# Designing a nanobody against SecB

The target is the preprotein translocase subunit SecB from Eubacteriales. Its site is made mostly of loops, with a pair of helical glutamates beside a patch of aromatic and other nonpolar side chains.

Target sequence: MNRSKFQFSNPELEKIEFLVNQNFDEEKYDGIAMQSNIEVQILEGNEALVKLTLSIGNSTDSQPFDICVKMGANFTWDESVKIERAKQLLNINAPAVLLSYIRPIVSSMTNSSKYPTLNIPFIDFTKKES

Starting nanobody: EVQLVESGGGLVQPGGSLRLSCAASGFQLGWYNMHWVRQAPGKGLEWIGRITLRGRTTYAPSLKSLVTISRDNSKNTLYLQMNSLRAEDTATYYCVRGPGRNLRSGKDHWGQGTTVTVSS

Folding the sequences together gives this model.
Amino acid sequence: MNRSKFQFSNPELEKIEFLVNQNFDEEKYDGIAMQSNIEVQILEGNEALVKLTLSIGNSTDSQPFDICVKMGANFTWDESVKIERAKQLLNINAPAVLLSYIRPIVSSMTNSSKYPTLNIPFIDFTKKES
Amino acid sequence: EVQLVESGGGLVQPGGSLRLSCAASGFQLGWYNMHWVRQAPGKGLEWIGRITLRGRTTYAPSLKSLVTISRDNSKNTLYLQMNSLRAEDTATYYCVRGPGRNLRSGKDHWGQGTTVTVSS
Repeated sequence: MNRSKFQFSNPELEKIEFLVNQNFDEEKYDGIAMQSNIEVQILEGNEALVKLTLSIGNSTDSQPFDICVKMGANFTWDESVKIERAKQLLNINAPAVLLSYIRPIVSSMTNSSKYPTLNIPFIDFTKKES
Repeated sequence: EVQLVESGGGLVQPGGSLRLSCAASGFQLGWYNMHWVRQAPGKGLEWIGRITLRGRTTYAPSLKSLVTISRDNSKNTLYLQMNSLRAEDTATYYCVRGPGRNLRSGKDHWGQGTTVTVSS
């Protein structure tokens, strides 16, 4: 097995919130609202702190609940990795890794509700939200 | 990427029963309101019923005693059970993903349809 030149350590849950919307109106429902936010803090020594916040719901009666989960981890890369490539990895691969930790948390929370278990689809982190 | 494929149609005798299936891909079926709609030859669209994300079903009053909508979220499949079939039930049957009864808003996703013919 060949280890990647881009690694992570110490994934940490920073925030978990699950609020059921008692006023949910199924007639207004047109699918689950989902948004993400990525925070990248580059540190010395080819290291960065990356945090992914996943928000499900939009605090309206068109959504069955509001979920917020924030995960962070430290990411490191080999000296042979140029900074331009490292920034790409931090904005694409790092959030994908963090999402892998968020998925079972969301699955577990929704499985404990009266709603179907929510399976988060693949998220394309190559696209910027504007 | 969203696809809906109906199956299970065919020729059936009056008084018979038939179960239609709708295989969904590209989305988690249990997290959307799903509808069955039919169109008889030369007629407009007729809404049959829906199932909500909570699993609640609602049917057109004239069909309520004759049809049952169900789903199997583990198979990502929607079903329509039809009983006591009559010649007037001859139609193309579609499964539809959409928010409400306004199924022609341009935001709905439709399958190709499966044809049911009720004939002696």

Every structure and binding effect described here is computed, and none is measured. Residues are numbered sequentially along each chain, without an antibody scheme.

At the start, the binder's CDR1 loop sets W31 against target P64, F65, Y115, P116 and L118. CDR2 faces target F24, E26 and E27, while CDR3 touches target D30.

1. Does the binder bind better with L to V at position 53 and R to P at position 54? No, it is predicted to bind about the same. In CDR2, V53 keeps target Y29 but trades F24 and Y115 for P116. Proline gives up the arginine's salt bridge to target E26, yet also removes a positive charge near target K114, so the effects may cancel.

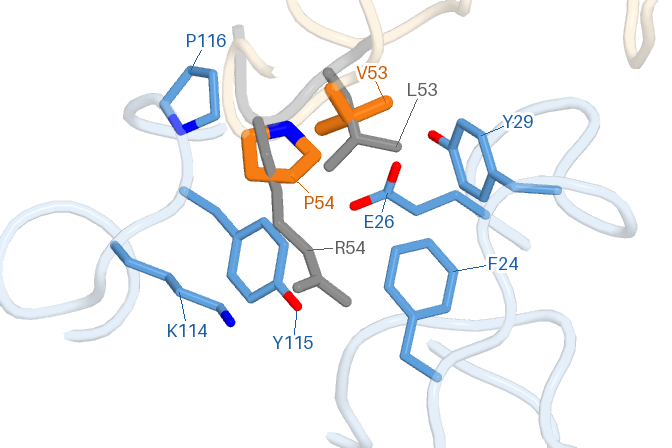
The swaps L to V at position 53 and R to P at position 54, with old side chains gray, new ones orange and target F24, E26, Y29, K114, Y115 and P116 blue. These views use one predicted model apiece and draw its polar contacts as dashes; the text follows the consensus of the predictions, so the two can differ.

2. Does K to R at position 107 weaken or strengthen binding? Neither, as modelled binding is steady. Lysine and arginine alike make no lasting contact with the target from this CDR3 position.

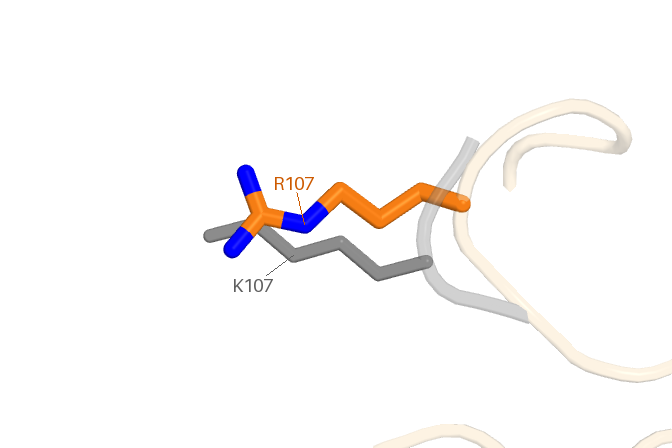
K to R at position 107, with no target residue near enough to draw.

3. Can you tell whether N to E at position 33 damages the interface? It should not, as binding is predicted to hold. This CDR1 residue loses its hydrogen bond to the backbone of target E26, and binder R50 and T52 let go of the target's glutamates. Binder R54 gains contact with target K114, but that hardly explains why the losses are tolerated.

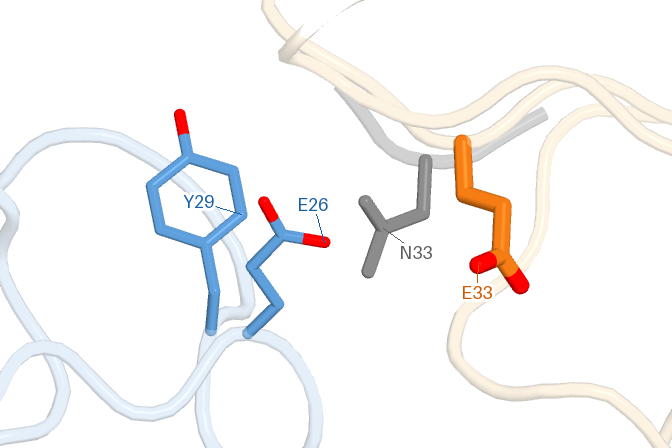
N to E at position 33, beside target E26 and Y29.

4. What should we expect from L to F at position 53? We expect no real effect on binding. The ring keeps leucine's contacts with target F24, Y29 and Y115 and adds P116, suggesting that leucine already supplies enough nonpolar surface.

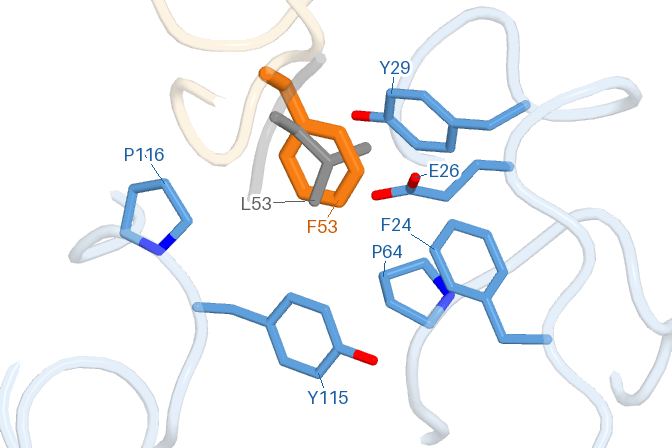
L to F at position 53, among target F24, Y29, Y115 and P116.

5. In what direction, if any, does T to K at position 52 move binding? Predicted binding stays put. A hydrogen bond from CDR2 to target E26 gives way to salt bridges with E26 and E27. The cost of drawing these charges out of water may offset their attraction.

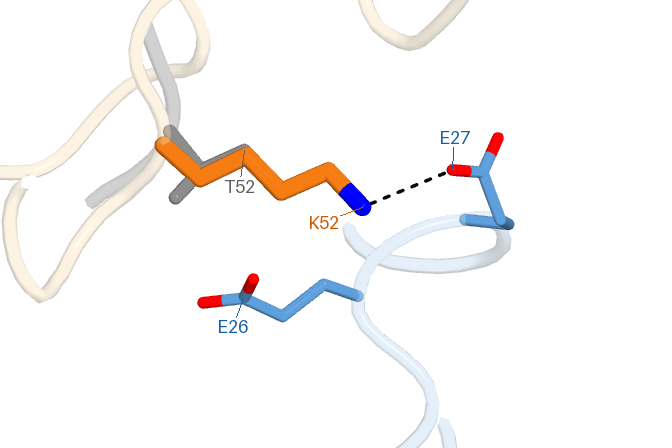
T to K at position 52, with target E26 and E27.

6. What is the net effect of Q to S at position 28 together with W to V at position 31? It is a net loss in predicted binding. Before the swaps, binder Q28 hydrogen-bonds to the backbone of target T117 and N119, and W31 covers the nonpolar patch. Afterward the binder cannot be placed reliably, so its contacts are unknown. Valine may be too small for the patch, but neither swap can be blamed alone.

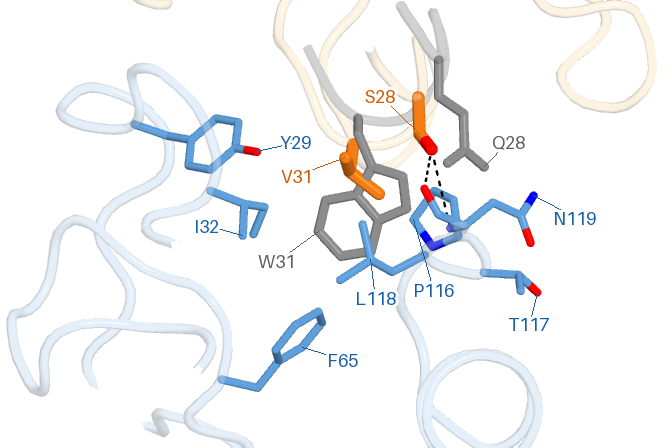
Q to S at position 28 and W to V at position 31, with target Y29, I32, F65 and P116 through N119.

7. Does the binder bind better with Q to H at position 28? No, computed binding is about the same. Histidine drops the glutamine's hydrogen bonds to target T117 and N119, so these seem dispensable in this design.

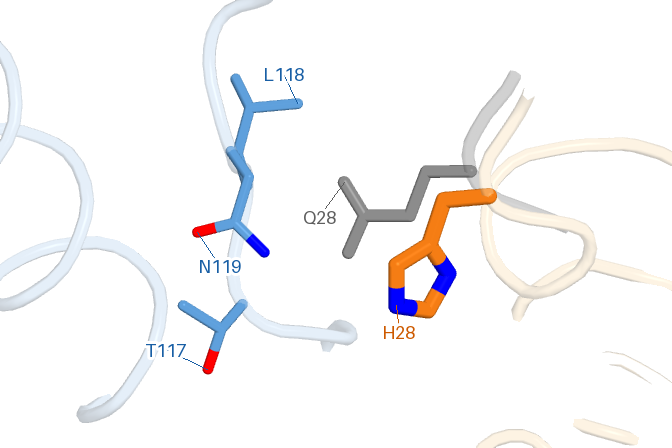
Q to H at position 28, near target T117, L118 and N119.

8. Does N to Y at position 33 weaken or strengthen binding? It strengthens predicted binding, and this becomes the best design so far. A hydrogen bond to the backbone of target E26 is replaced by a ring lying against target E26 and Y29. Binder R50 and T52 disengage, while in CDR3, G100 bonds backbone to backbone with target Y29 and R101 forms a salt bridge with target E27. Both the ring's packing and the closer involvement of CDR3 may contribute.

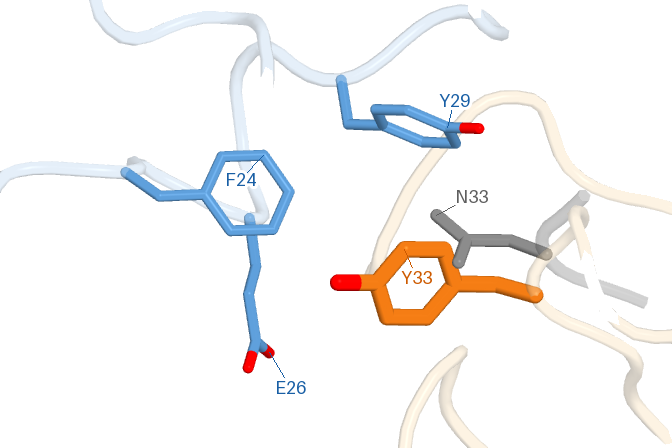
N to Y at position 33, with target F24, E26 and Y29.

9. Would you say R to P at position 104 damages the interface? No, modelled binding holds. The arginine's hydrogen bond to the backbone of target Y29 disappears, as do contacts from binder P99 to target D30 and binder N102 to target E27. These CDR3 contacts apparently contribute little.

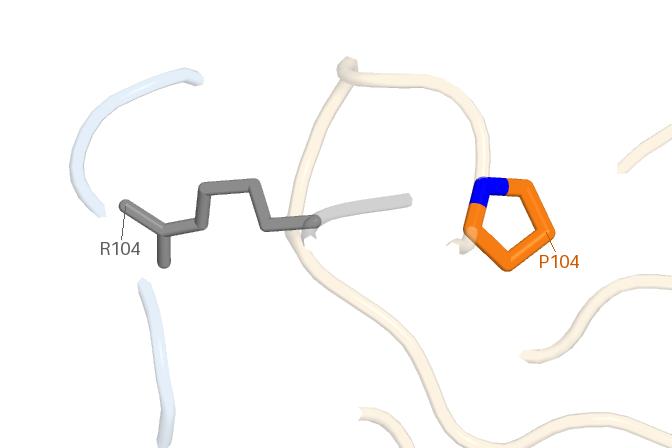
R to P at position 104, with the old binder overlaid on the new pose and no target residue close enough to show.

10. What is the expected effect of P to H at position 99 with R to N at position 104? Binding is expected to stay about level. Binder H99 adds a hydrogen bond to target D30, and Y33 adds one to target E26. However, position 104 loses its bond to target Y29 and binder Q28 its bond to target T117, plausibly an even exchange.

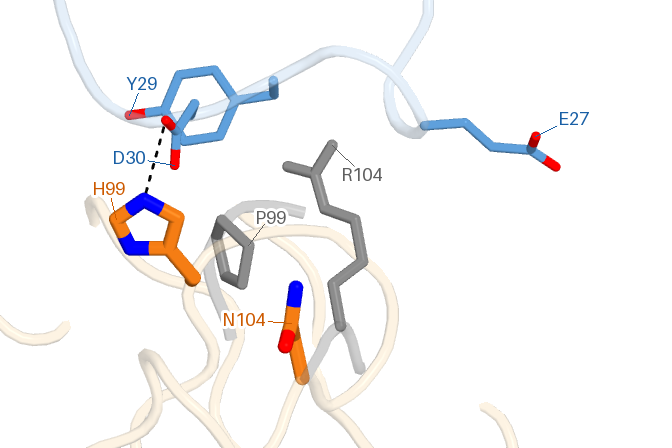
P to H at position 99 and R to N at position 104, with target E27, Y29 and D30.

11. Which way, if any, does W to M at position 31 move binding? In the prediction, it goes neither way. Methionine keeps the backbone hydrogen bond to target Y29 and still touches I32, P116 and L118. It gives up target P64, F65 and Y115 and the bonds to P116 and T117, so tryptophan's wider reach seems to bring little net benefit.

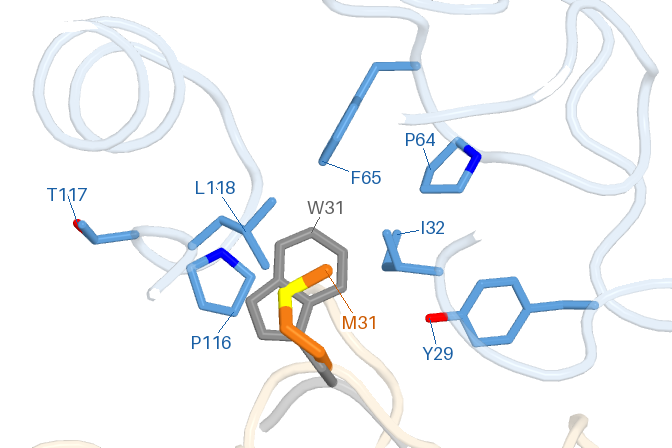
W to M at position 31, among target Y29, I32, P64, F65, P116 and L118.

12. What is the net effect of giving the best design so far W to Y at position 31? It is a large gain in predicted binding, and the swap is carried forward. Tyrosine still rests against target I32, F65, P116 and L118 and keeps the hydrogen bonds to Y29 and P116. Contacts with target P64, Y115 and T117 go, as does binder R101's salt bridge to target E27. The smaller ring may sit more comfortably, though the contacts alone do not explain so large a gain.

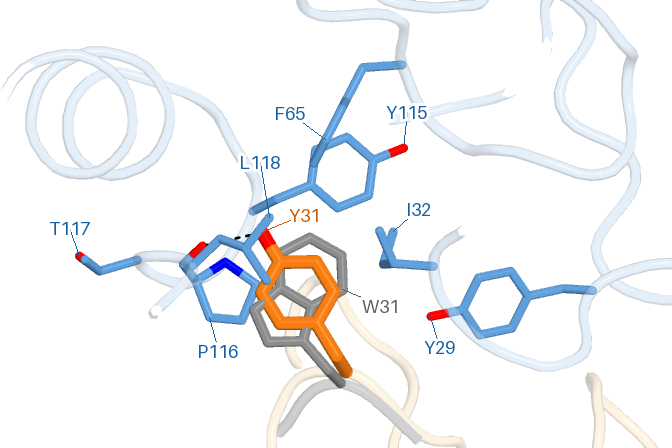
W to Y at position 31, among target Y29, I32, F65, P116 and L118.

13. Does this design bind better with K to R at position 107? No, the prediction is about the same. Lysine now grazes target D30 and arginine makes a salt bridge with it, but the pair may be too exposed to water to matter.

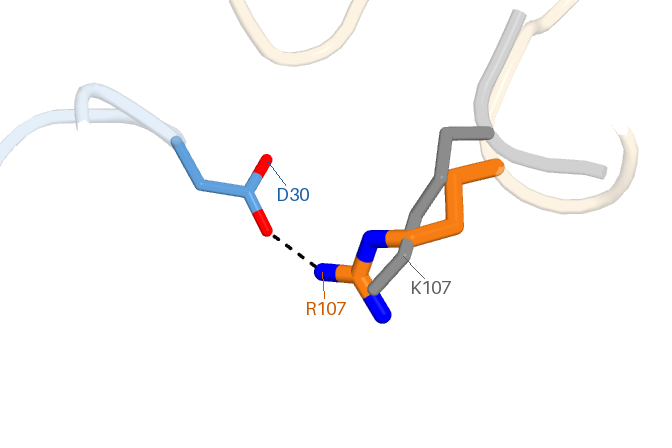
K to R at position 107, beside target D30.

14. Does Q to N at position 28 weaken or strengthen binding? It weakens modelled binding. Glutamine lies against target N119 and bonds to its backbone, whereas asparagine, a carbon shorter, only brushes that loop. Binder R101 also moves its salt bridge from target E26 to E27. Since histidine loses contact without penalty in the starting design, lost reach is at most a partial explanation.

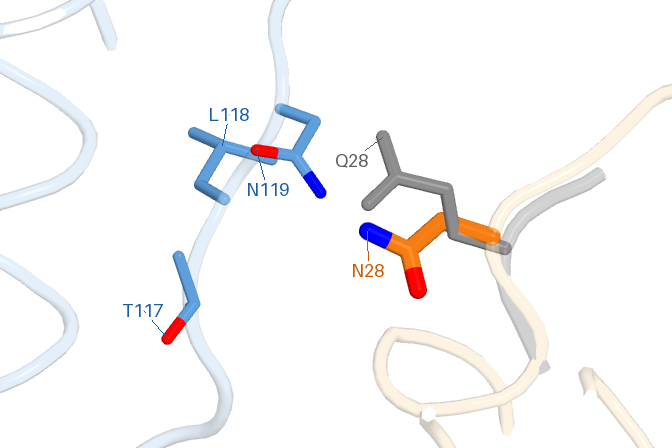
Q to N at position 28, near target T117, L118 and N119.

15. Can you tell whether G to A at position 100 harms the interface? It should not, as computed binding holds. This CDR3 residue exchanges its backbone hydrogen bond with target Y29 for contact with E26. Binder R101 regains its salt bridge to target E27 while some packing elsewhere is lost, and the changes appear to balance.

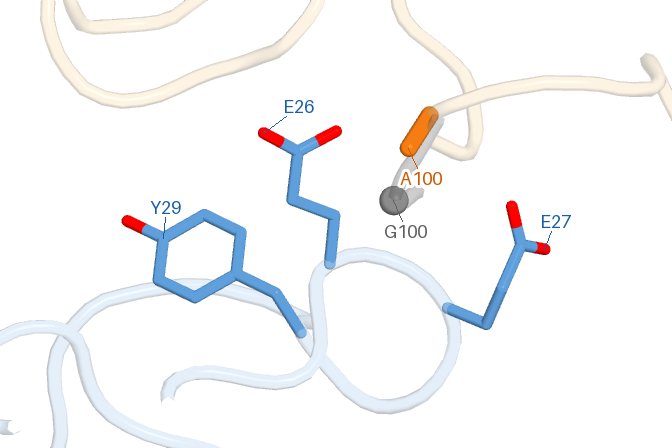
G to A at position 100, with target E26, E27 and Y29.

16. What should we expect from G to A at position 30 with G to Y at position 100? The pair is expected to enhance binding, and both swaps are kept. Binder A30 settles against target P116, which glycine only skims. Y100 gives up the backbone bond to target Y29 and lies across E26 and E27, while binder R56 replaces R101 as the salt-bridge partner of E26. Added packing probably helps, but the credit cannot be divided between the swaps.

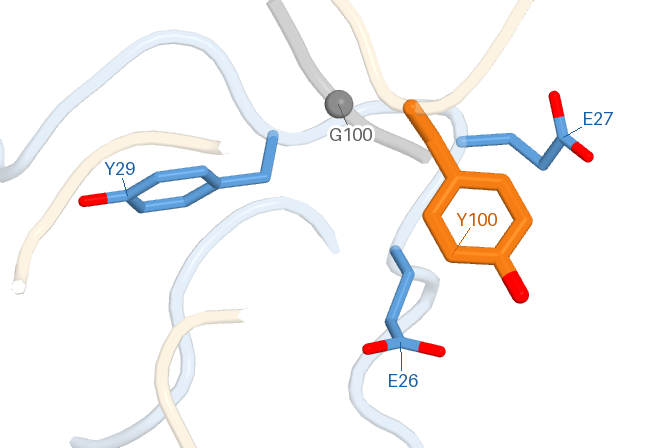
G to Y at position 100, with target E26, E27 and Y29.

17. In what direction, if any, does Y to T at position 100 move binding? Predicted binding moves downward, so tyrosine stays. Threonine touches target E27 but no longer E26, and binder R56 loses its salt bridge to E26. With binder A30 unchanged, this suggests value in a side chain broad enough to span both glutamates.

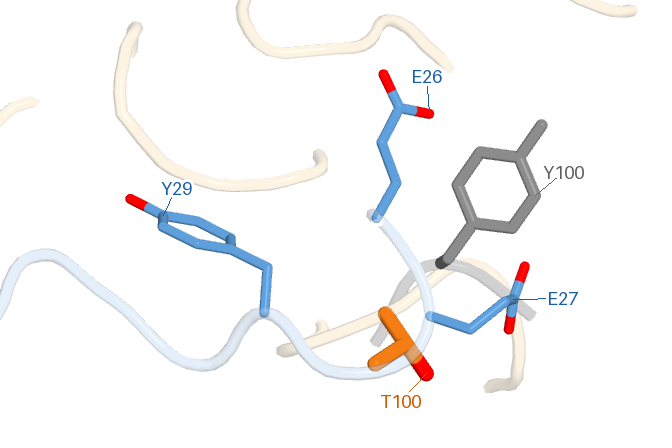
Y to T at position 100, with target E26, E27 and Y29.

18. What is the net effect of Y to W at position 31? It is a net loss in computed binding, and the swap is dropped. Tryptophan recovers contacts with target P64, Y115 and T117, yet again fares worse than tyrosine. Fit may matter more here than the extent of contact.

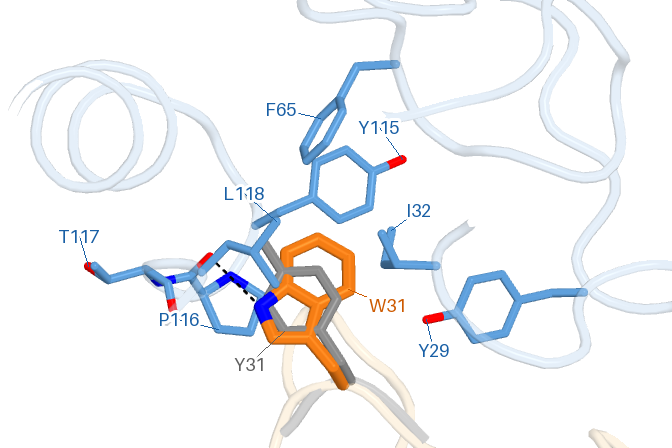
Y to W at position 31, among target Y29, I32, F65 and Y115 through L118.

The best design overall carries G to A at position 30, W to Y at position 31, N to Y at position 33 and G to Y at position 100. It is predicted to bind far better than the start, and its interface is modelled with confidence.

Final nanobody: EVQLVESGGGLVQPGGSLRLSCAASGFQLAYYYMHWVRQAPGKGLEWIGRITLRGRTTYAPSLKSLVTISRDNSKNTLYLQMNSLRAEDTATYYCVRGPYRNLRSGKDHWGQGTTVTVSS

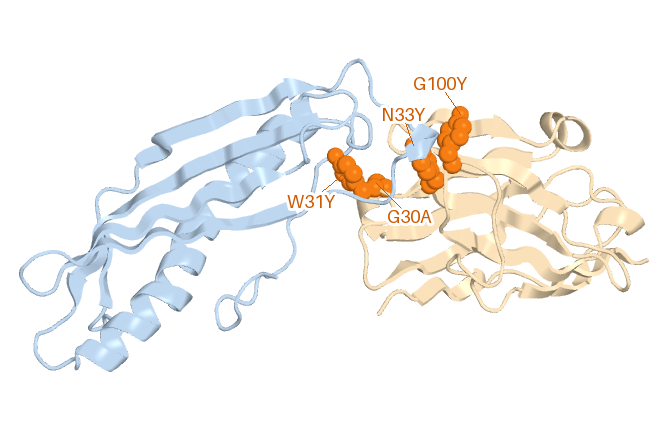
The whole final complex, with the target pale blue, the binder pale orange and side chains that differ from the start as orange spheres.

So what does this target want from a binder? The predictions favor an interface carried by tyrosines at positions 31, 33 and 100. Y31 fits against target I32, F65, P116 and L118 while bonding to the backbone of P116. Y33 covers target E26 and Y29, and Y100 spans target E26 and E27. Around them, the favored design has glutamine at 28 reaching the target's backbone, alanine at 30 against target P116 (never tested alone), and arginines at 56 and 101 paired with the glutamates.

The predictions argue against returning to tryptophan at 31, using asparagine at 28 or threonine at 100, and shrinking 28 and 31 together. Extra salt bridges from 52 or 107 and a larger side chain at 53 bring no predicted gain.